# Side-chain changes in a nanobody against a mycobacterial aminoglycoside phosphotransferase

A phenylalanine on one helix is the only aromatic residue in the site studied here, a mostly helical patch of aminoglycoside phosphotransferase from Mycobacterium. The binder was a nanobody of 121 residues, numbered sequentially rather than by an antibody convention. Nothing was measured: all structures and binding outcomes were computed predictions.

Target sequence, possibly a single domain: MGVLERADDLAVRVFWFLGDHWLGHRSPTDEEVGELRAAAFQFSEEEAHGYDPLVARACDMATAVLELLSPLRTPDSVAKLKDASDAYQQARLR

Starting nanobody: QVQLVESGGGLVQAGGSLRLSCAASGYTRGIYEMGWFRQAPGKEREGVAAMLISVNKPLYADSVKGRFTISRDKGKNTVYLQMDSLKPEDTATYYCAAIQLLPGNRAVSHWGQGTQVTVSS

Modelled complex:
């Protein structure tokens, strides 16, 4: 799977996670959280080295996921993830 | 199978500084976050600072922002907490913690034994 496909996969996971849990008021399952965490961590380890603006926005999204799942997350962590997801989607349209 | 060893605690006067260290050993593959929690007598354990290792991003509790600095050695599973401008309310047992991603997309938390920090007036 190429880097763009992995970035799009992360973006889809973030989009549904936000919709299901932020707007849908449903608690995430351990499996859902684990899959999101793994996608974000693996992307951040593998893809952090490019100068591609789209990959950079996906890295920002991965970072926001890891921050949201940290015990030290702030009350605005969900909004940060939404902003990072929106920025990726805008960059992807170009 | 992961061991976390803290060091650097002690007794210090208000306004002073301490530097804590935490080294992870054993099967450390998949550790993506390391940080510090603290617990004072009669209080709940609270997060202090963490390093998101894969993206090299520090996170801080509001109560320590600007006074404490978390850092790491590149290529090692060691984090440091530089604690400046210490106040009596920083007195607590400080615990290193690490979060590890294991096969099956499971996360496991590991904890150190704790190191005492006492700040006197």
């Amino acid at each position: 799977m190429g880097v763009l496909e992995r970035a799009d996969d992360l973006a889809v996971r973030v989009f549904w996670f936000l919709g299901d849990h932020w707007l849908g008021h449903r608690s995430p399952t351990d499996e859902e959280v684990g899959e999101l965490r793994a996608a974000a961590f693996q992307f951040s380890e593998e893809e952090a080295h490019g100068y591609d603006p789209l990959v950079a926005r996906a890295c920002d999204m991965a970072t926001a996921v890891l921050e949201l799942l940290s015990p030290l997350r702030t009350p605005d962590s969900v909004a940060k993830l939404k902003d990072a997801s929106d920025a990726y989607q805008q960059a992807r349209l170009r | 199978q992961v061991q976390l060893v803290e060091s650097g605690g002690g007794l210090v006067q208000a306004g002073g500084s301490l530097r804590l260290s935490c080294a992870a050993s054993g099967y450390t593959r998949g550790i993506y976050e390391m940080g510090w929690f603290r617990q004072a007598p009669g209080k709940e354990r609270e997060g202090v600072a963490a390093m998101l290792i894969s993206v090299n991003k520090p996170l801080y509790a509001d109560s320590v922002k600007g006074r404490f600095t978390i850092s790491r050695d590149k290529g090692k599973n060691t984090v440091y907490l530089q604690m400046d401008s210490l106040k009596p309310e920083d007195t607590a047992t400080y615990y290193c913690a690490a979060i590890q991603l294991l096969p099956g997309n499971r996360a496991v938390s590991h904890w150190g034994q704790g190191t005492q920090v006492t700040v006197s007036s």

In the starting model, residues from all three CDR loops met the target's F41. Neighbouring helical positions supplied a positive charge at R37, a negative charge at E67 and nonpolar surface at L66, while a target loop presented S70, P71 and L72. Each variant was made from, and compared with, the best design so far, called the working design. All changes were in the binder.

## 1. Y32I, V55E and L59I

Y32 in CDR1 hydrogen-bonded to the target's R37 and lay against F41 and L66. In CDR2, V55 touched the target's T63, and L59 met E67 and L72. The predicted outcome of Y32I, V55E and L59I together was a large loss. No reliable pose emerged, and the damage could not be assigned to any one change.

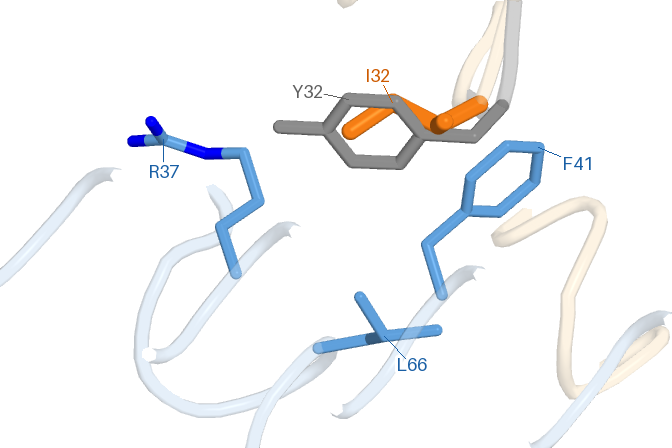
Y32I, laid onto the earlier pose, is shown with R37, F41 and L66, with the old side chain gray, the new one orange and target residues blue. These views use one predicted model apiece and draw its polar contacts as dashes; the text counts only contacts that most of the models share.

## 2. L101M

L101 in CDR3 rested on the target's A38 and F41. Introduced into the binder, L101M left predicted affinity about the same. Methionine kept those contacts and also reached R37, suggesting that another nonpolar side chain of similar size served equally well. The starting sequence remained the working design.

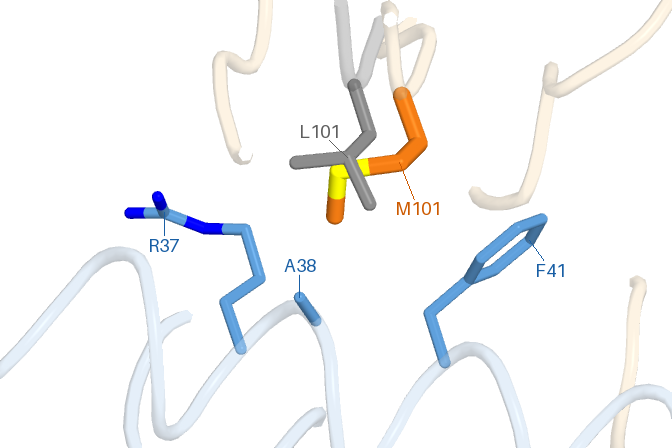
L101M is shown with target residues R37, A38 and F41.

## 3. L59S

L59 in CDR2 bridged the target's helical E67 and loop residue L72. Once L59S was in the sequence, predicted affinity was far lower. The binder could not be placed with confidence. Small, polar serine probably left uncovered the nonpolar surface that leucine had buried.

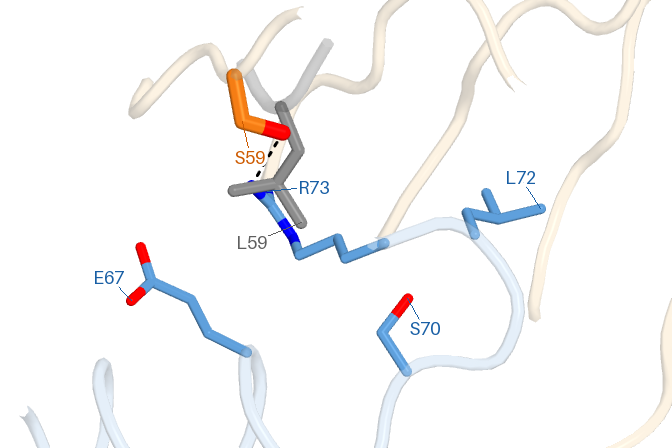
L59S is shown with target residues E67, S70, L72 and R73.

## 4. L59F

The same leucine, lying against the target's E67 and L72, was changed to phenylalanine. Modelled binding under L59F was severely impaired, with no dependable pose. Nonpolar character alone was apparently insufficient: with serine too small and a rigid ring probably too bulky, the space seemed to require leucine's shape.

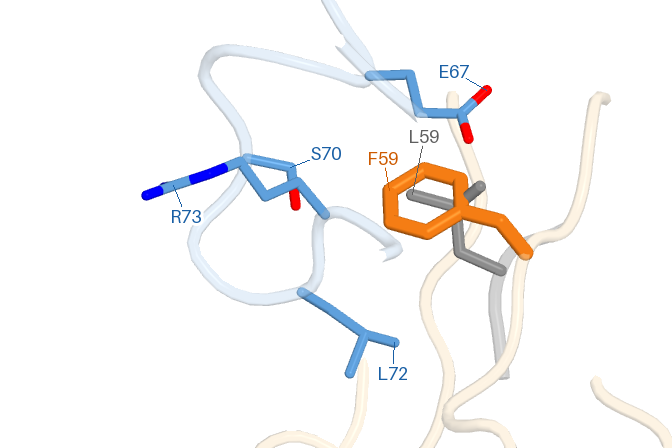
L59F is shown with target residues E67, S70, L72 and R73.

## 5. I99R

I99 in CDR3 touched P71 in the target loop. The predicted outcome for I99R, relative to the working design, was a gain. Arginine kept the P71 contact but placed its positive charge near the target's R37. Elsewhere, the binder's S54 settled closer against S44, while Y32 lost contact with L66 and V55 with T63. Arginine's long carbon chain can cover a proline much as isoleucine does, but these contacts did not clearly explain the gain. I99R was carried forward.

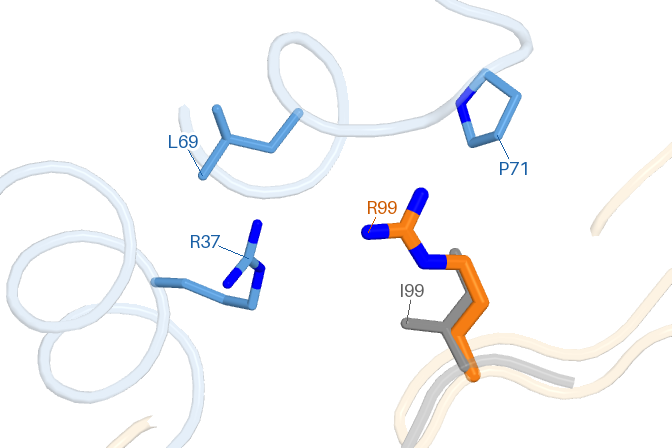
I99R is shown with target residues R37, L69 and P71.

## 6. S54A

S54 in CDR2 sat against the target's F41, S44 and E45 and hydrogen-bonded to S44. Introducing S54A compromised predicted affinity. Alanine touched the same residues but had no hydroxyl, so the lost hydrogen bond was the likely cost.

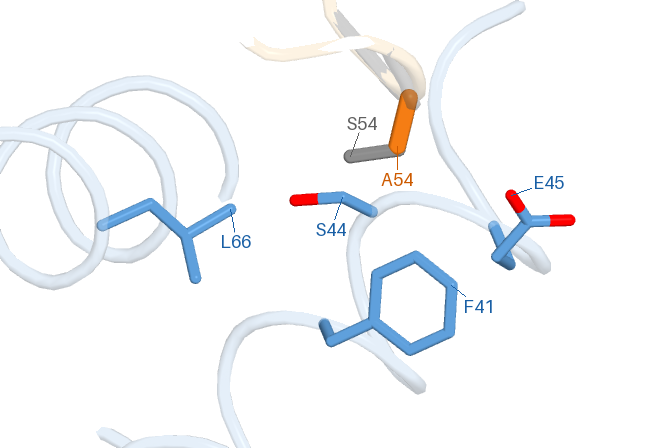
S54A is shown with target residues F41, S44, E45 and L66.

## 7. L52A

L52 in CDR2 lay across the target's L66 and E67. With L52A in the sequence, expected affinity was much lower, and no reliable pose was found. Trimming leucine to a methyl group probably removed nonpolar contact that held CDR2 against this helix.

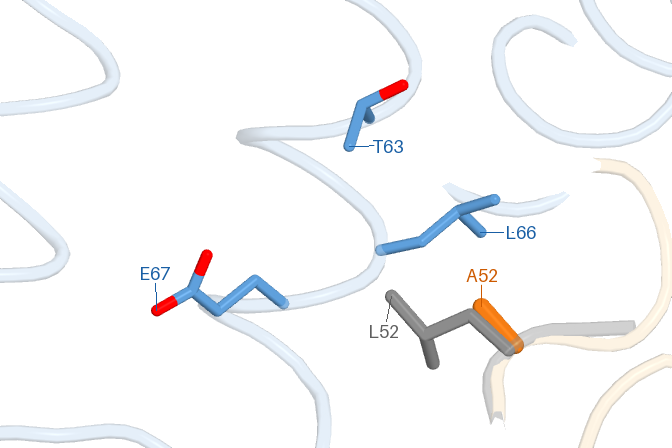
L52A, laid onto the earlier pose, is shown with target residues T63, L66 and E67.

## 8. V108T

V108 in CDR3 made no consistent contact with the target. Predicted binding under V108T was essentially preserved. Threonine also stayed clear of the target, although the binder's V55 regained contact with T63. A similarly shaped side chain away from the interface presumably had little to alter, and the change was not kept.

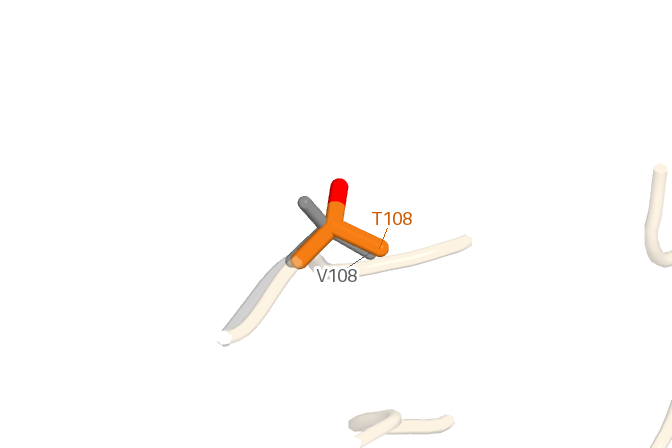
V108T is shown with no target residue close enough to be drawn.

## 9. A107Y

A107 in CDR3 touched the target's R37. Against the working design, the computed outcome for A107Y was a loss. Tyrosine still met R37, and the binder's Y32 and V55 recovered their contacts with L66 and T63, but its N105 left the target's A38. The large ring may have displaced the neighbouring part of CDR3.

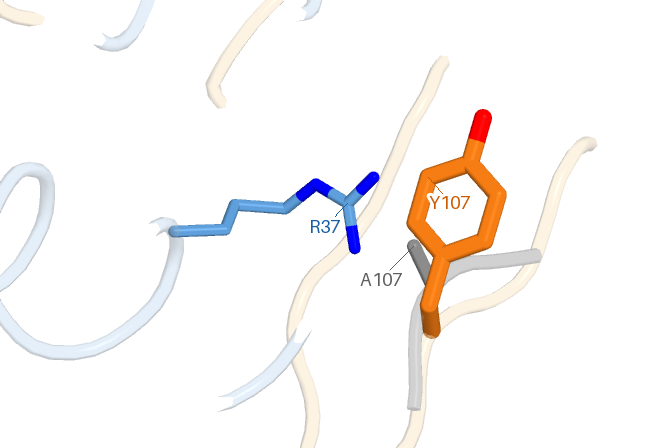
A107Y is shown with target residue R37.

## 10. S54N

The binder's S54, hydrogen-bonded to the target's S44 and nestled against F41 and E45, was changed to asparagine. S54N gave a reduced predicted affinity. Asparagine retained the bond and contact with S44 but lost F41 and E45. Taken with the alanine result, this suggested that the position needed both a hydrogen bond and a compact fit, which serine supplied together.

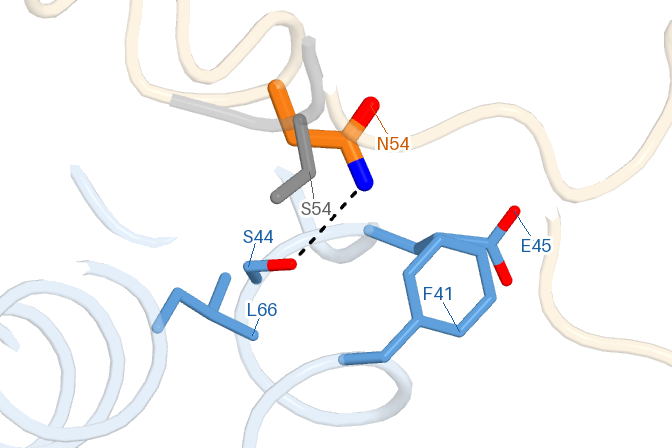
S54N is shown with target residues F41, S44, E45 and L66.

## 11. L59F with R99 present

L59 still lay against the target's E67 and L72 in the working design, which now carried R99. Once L59F was introduced, predicted affinity was far lower. Again no credible pose emerged, consistent with a local problem of fit that the CDR3 arginine could not offset.

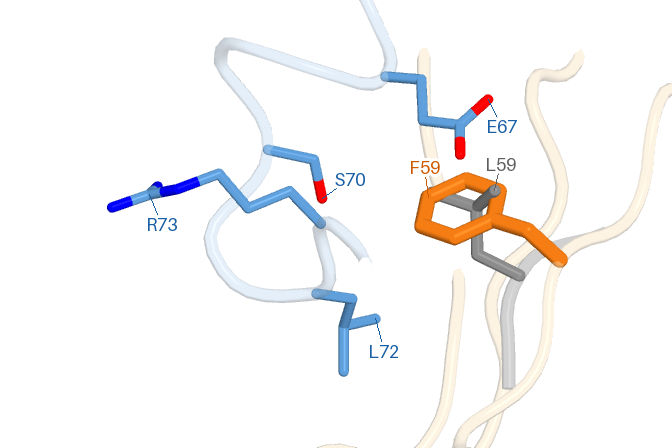
L59F is shown with target residues E67, S70, L72 and R73.

## 12. G30N

G30 in CDR1 only grazed the target's F41. Modelled binding under G30N was improved. Asparagine rested against F41, and the likely benefit was a side chain covering part of the ring that glycine could not reach. G30N joined I99R in the working design.

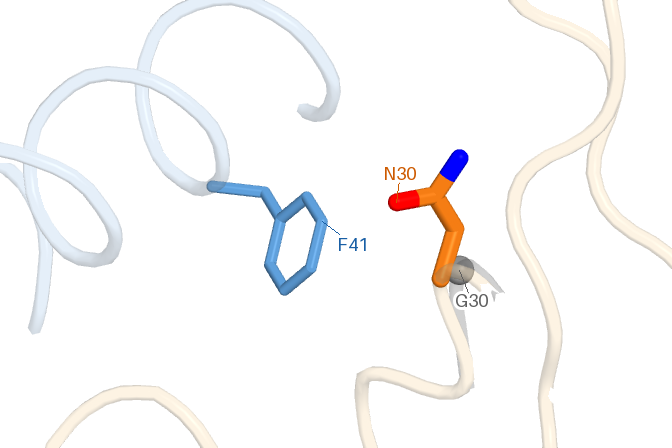
G30N is shown with target residue F41.

## 13. S54A with N30 present

With N30 now beside the target's F41, the binder's S54 still touched F41, S44 and E45 and hydrogen-bonded to S44. The predicted outcome for S54A in this setting was a loss. Alanine again preserved the close contacts without the bond, supporting the inference that the hydroxyl mattered.

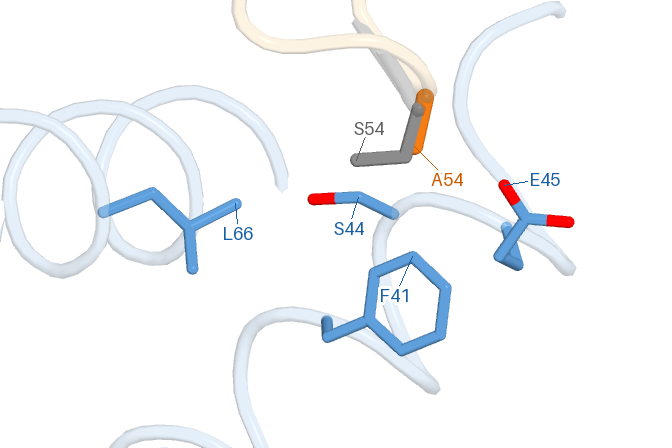
S54A is shown with target residues F41, S44, E45 and L66.

## 14. Y32V, L101I and A107L

In CDR1, Y32 hydrogen-bonded to the target's R37 and lay against R37 and F41. In CDR3, L101 now touched only A38, and A107 touched R37. Introduced together, Y32V, L101I and A107L improved predicted affinity.

V32 kept F41 but gave up R37, hydrogen bond included. I101 met R37 and F41 in place of A38, and L107 lay against R37. Branched nonpolar side chains may have fitted better around the phenylalanine ring and the carbon chain of the arginine, although no single change could be credited. All three were carried forward.

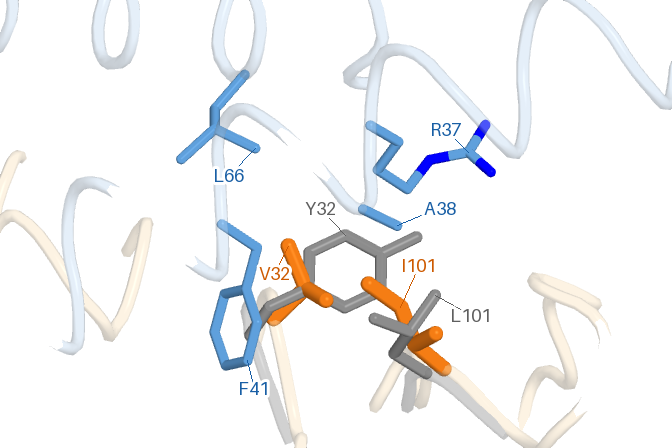
L101I and Y32V are shown with target residues R37, A38, F41 and L66.

## 15. N30G, V32Y and R99E

The binder's N30 and V32 both touched the target's F41. R99 lay against P71, close to R37, and in this model hydrogen-bonded to the backbone of L69. Once N30G, V32Y and R99E were in the sequence, expected affinity was lower.

G30 made only glancing contact with F41, while Y32 recovered its bond to R37 and its contacts with R37, F41 and L66. E99 held no stable contact, despite a charge complementary to R37, and V55 lost T63. Glutamate cannot donate a hydrogen bond to a backbone carbonyl as arginine can, which may have contributed, but the effects of the changes could not be separated.

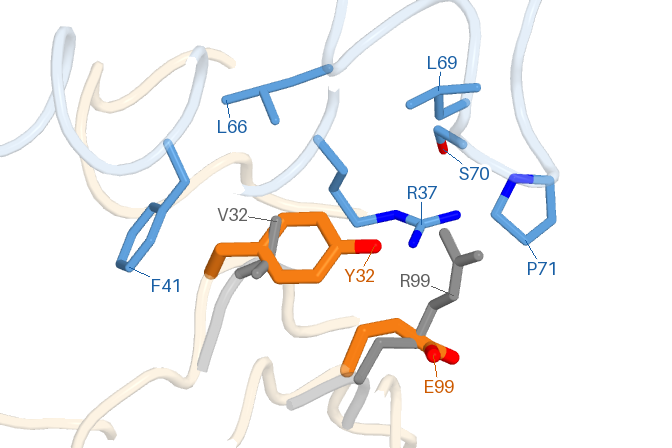
V32Y and R99E are shown with target residues R37, F41, L66, L69, S70 and P71.

## 16. V32L

V32 in CDR1 touched the target's F41. Predicted binding under V32L was about unchanged. The longer leucine reached R37 as well as F41, while the binder's adjacent E33 sat less closely against S70. These shifts may have offset each other, and the working design kept valine.

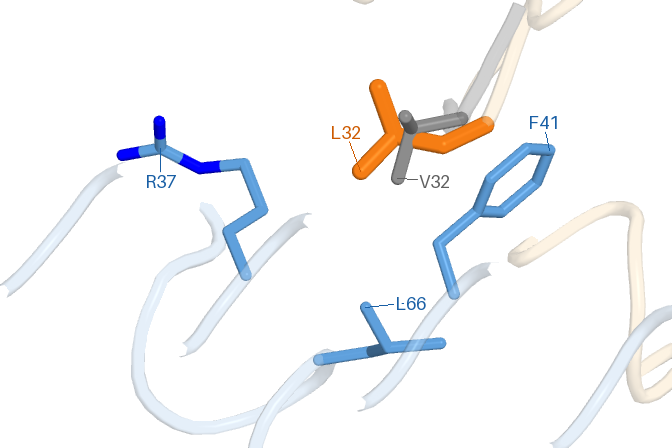
V32L is shown with target residues R37, F41 and L66.

## 17. V32T, L52D and V55Y

V32 in CDR1 met the target's F41, while in CDR2, L52 met L66 and E67, and V55 met T63. The computed outcome for V32T, L52D and V55Y together was a large loss, with no trustworthy pose. Aspartate beside nonpolar L66 and negatively charged E67 was a plausible cause, given the earlier sensitivity of position 52, but the other changes could also have contributed.

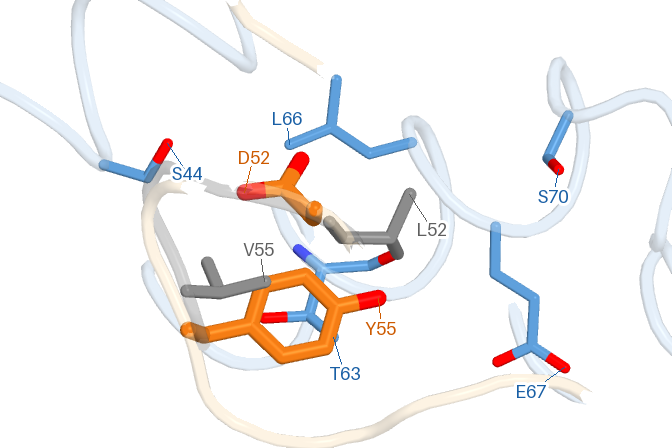
L52D and V55Y, laid onto the earlier pose, are shown with target residues S44, T63, L66, E67 and S70.

## 18. E33Y

E33 in CDR1 rested against the target's S70 and hydrogen-bonded to it. Introducing E33Y severely compromised predicted affinity, and the binder could not be placed reliably. Tyrosine probably disrupted the bond and crowded the target loop with its ring.

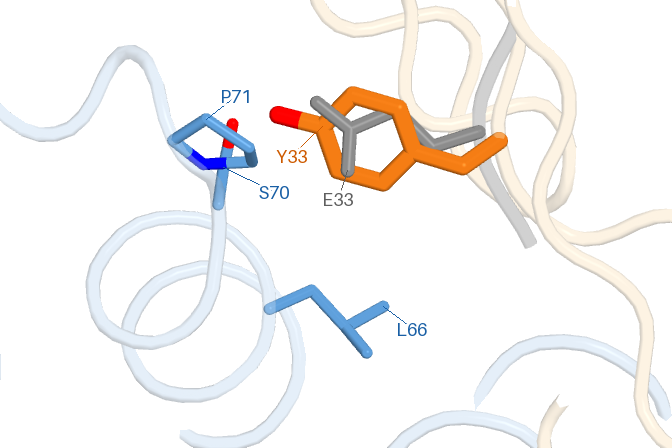
E33Y, laid onto the earlier pose, is shown with target residues L66, S70 and P71.

## The best design and the preferences of the target

The best design was variant 14, carrying G30N, Y32V, I99R, L101I and A107L. Its interface was modelled with confidence, and its predicted binding was far better than that of the starting nanobody.

Final nanobody: QVQLVESGGGLVQAGGSLRLSCAASGYTRNIVEMGWFRQAPGKEREGVAAMLISVNKPLYADSVKGRFTISRDKGKNTVYLQMDSLKPEDTATYYCAARQILPGNRLVSHWGQGTQVTVSS

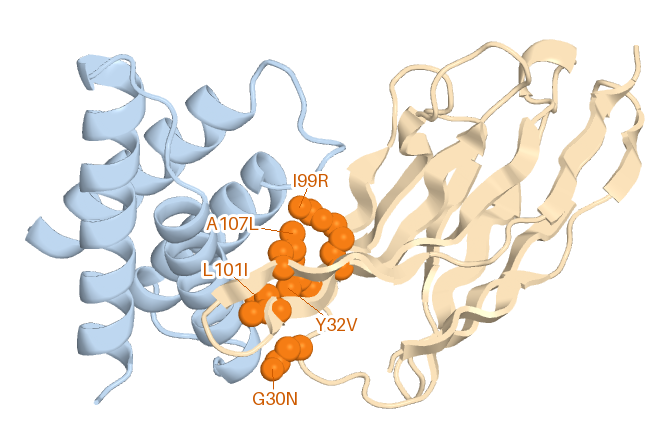
The whole final complex is shown with the target pale blue, the binder pale orange and the side chains that differ from the start as orange spheres.

Around the target's F41 and R37, the predictions favored asparagine over glycine at binder position 30 and, as a group, branched nonpolar side chains at 32, 101 and 107. Leucine served as well as valine at 32, and the original tyrosine's hydrogen bond was dispensable in that combination. At 54 they favored serine, which both fitted closely and bonded to the target's S44.

Along the target's L66, E67 and following loop, the predictions favored keeping the binder's L52 and L59 for nonpolar fit and E33 for its bond to S70. At 99 they favored arginine, which reached P71 and the L69 backbone despite the nearby like charge. The binder's K57 formed a salt bridge with E67, its framework F37 touched P71, and its N105 met G34 and A38, but none of these was varied.

The predictions argued against shrinking either CDR2 leucine, replacing the serine at 54 with alanine or asparagine, and placing an aromatic ring at binder position 33, 59 or 107.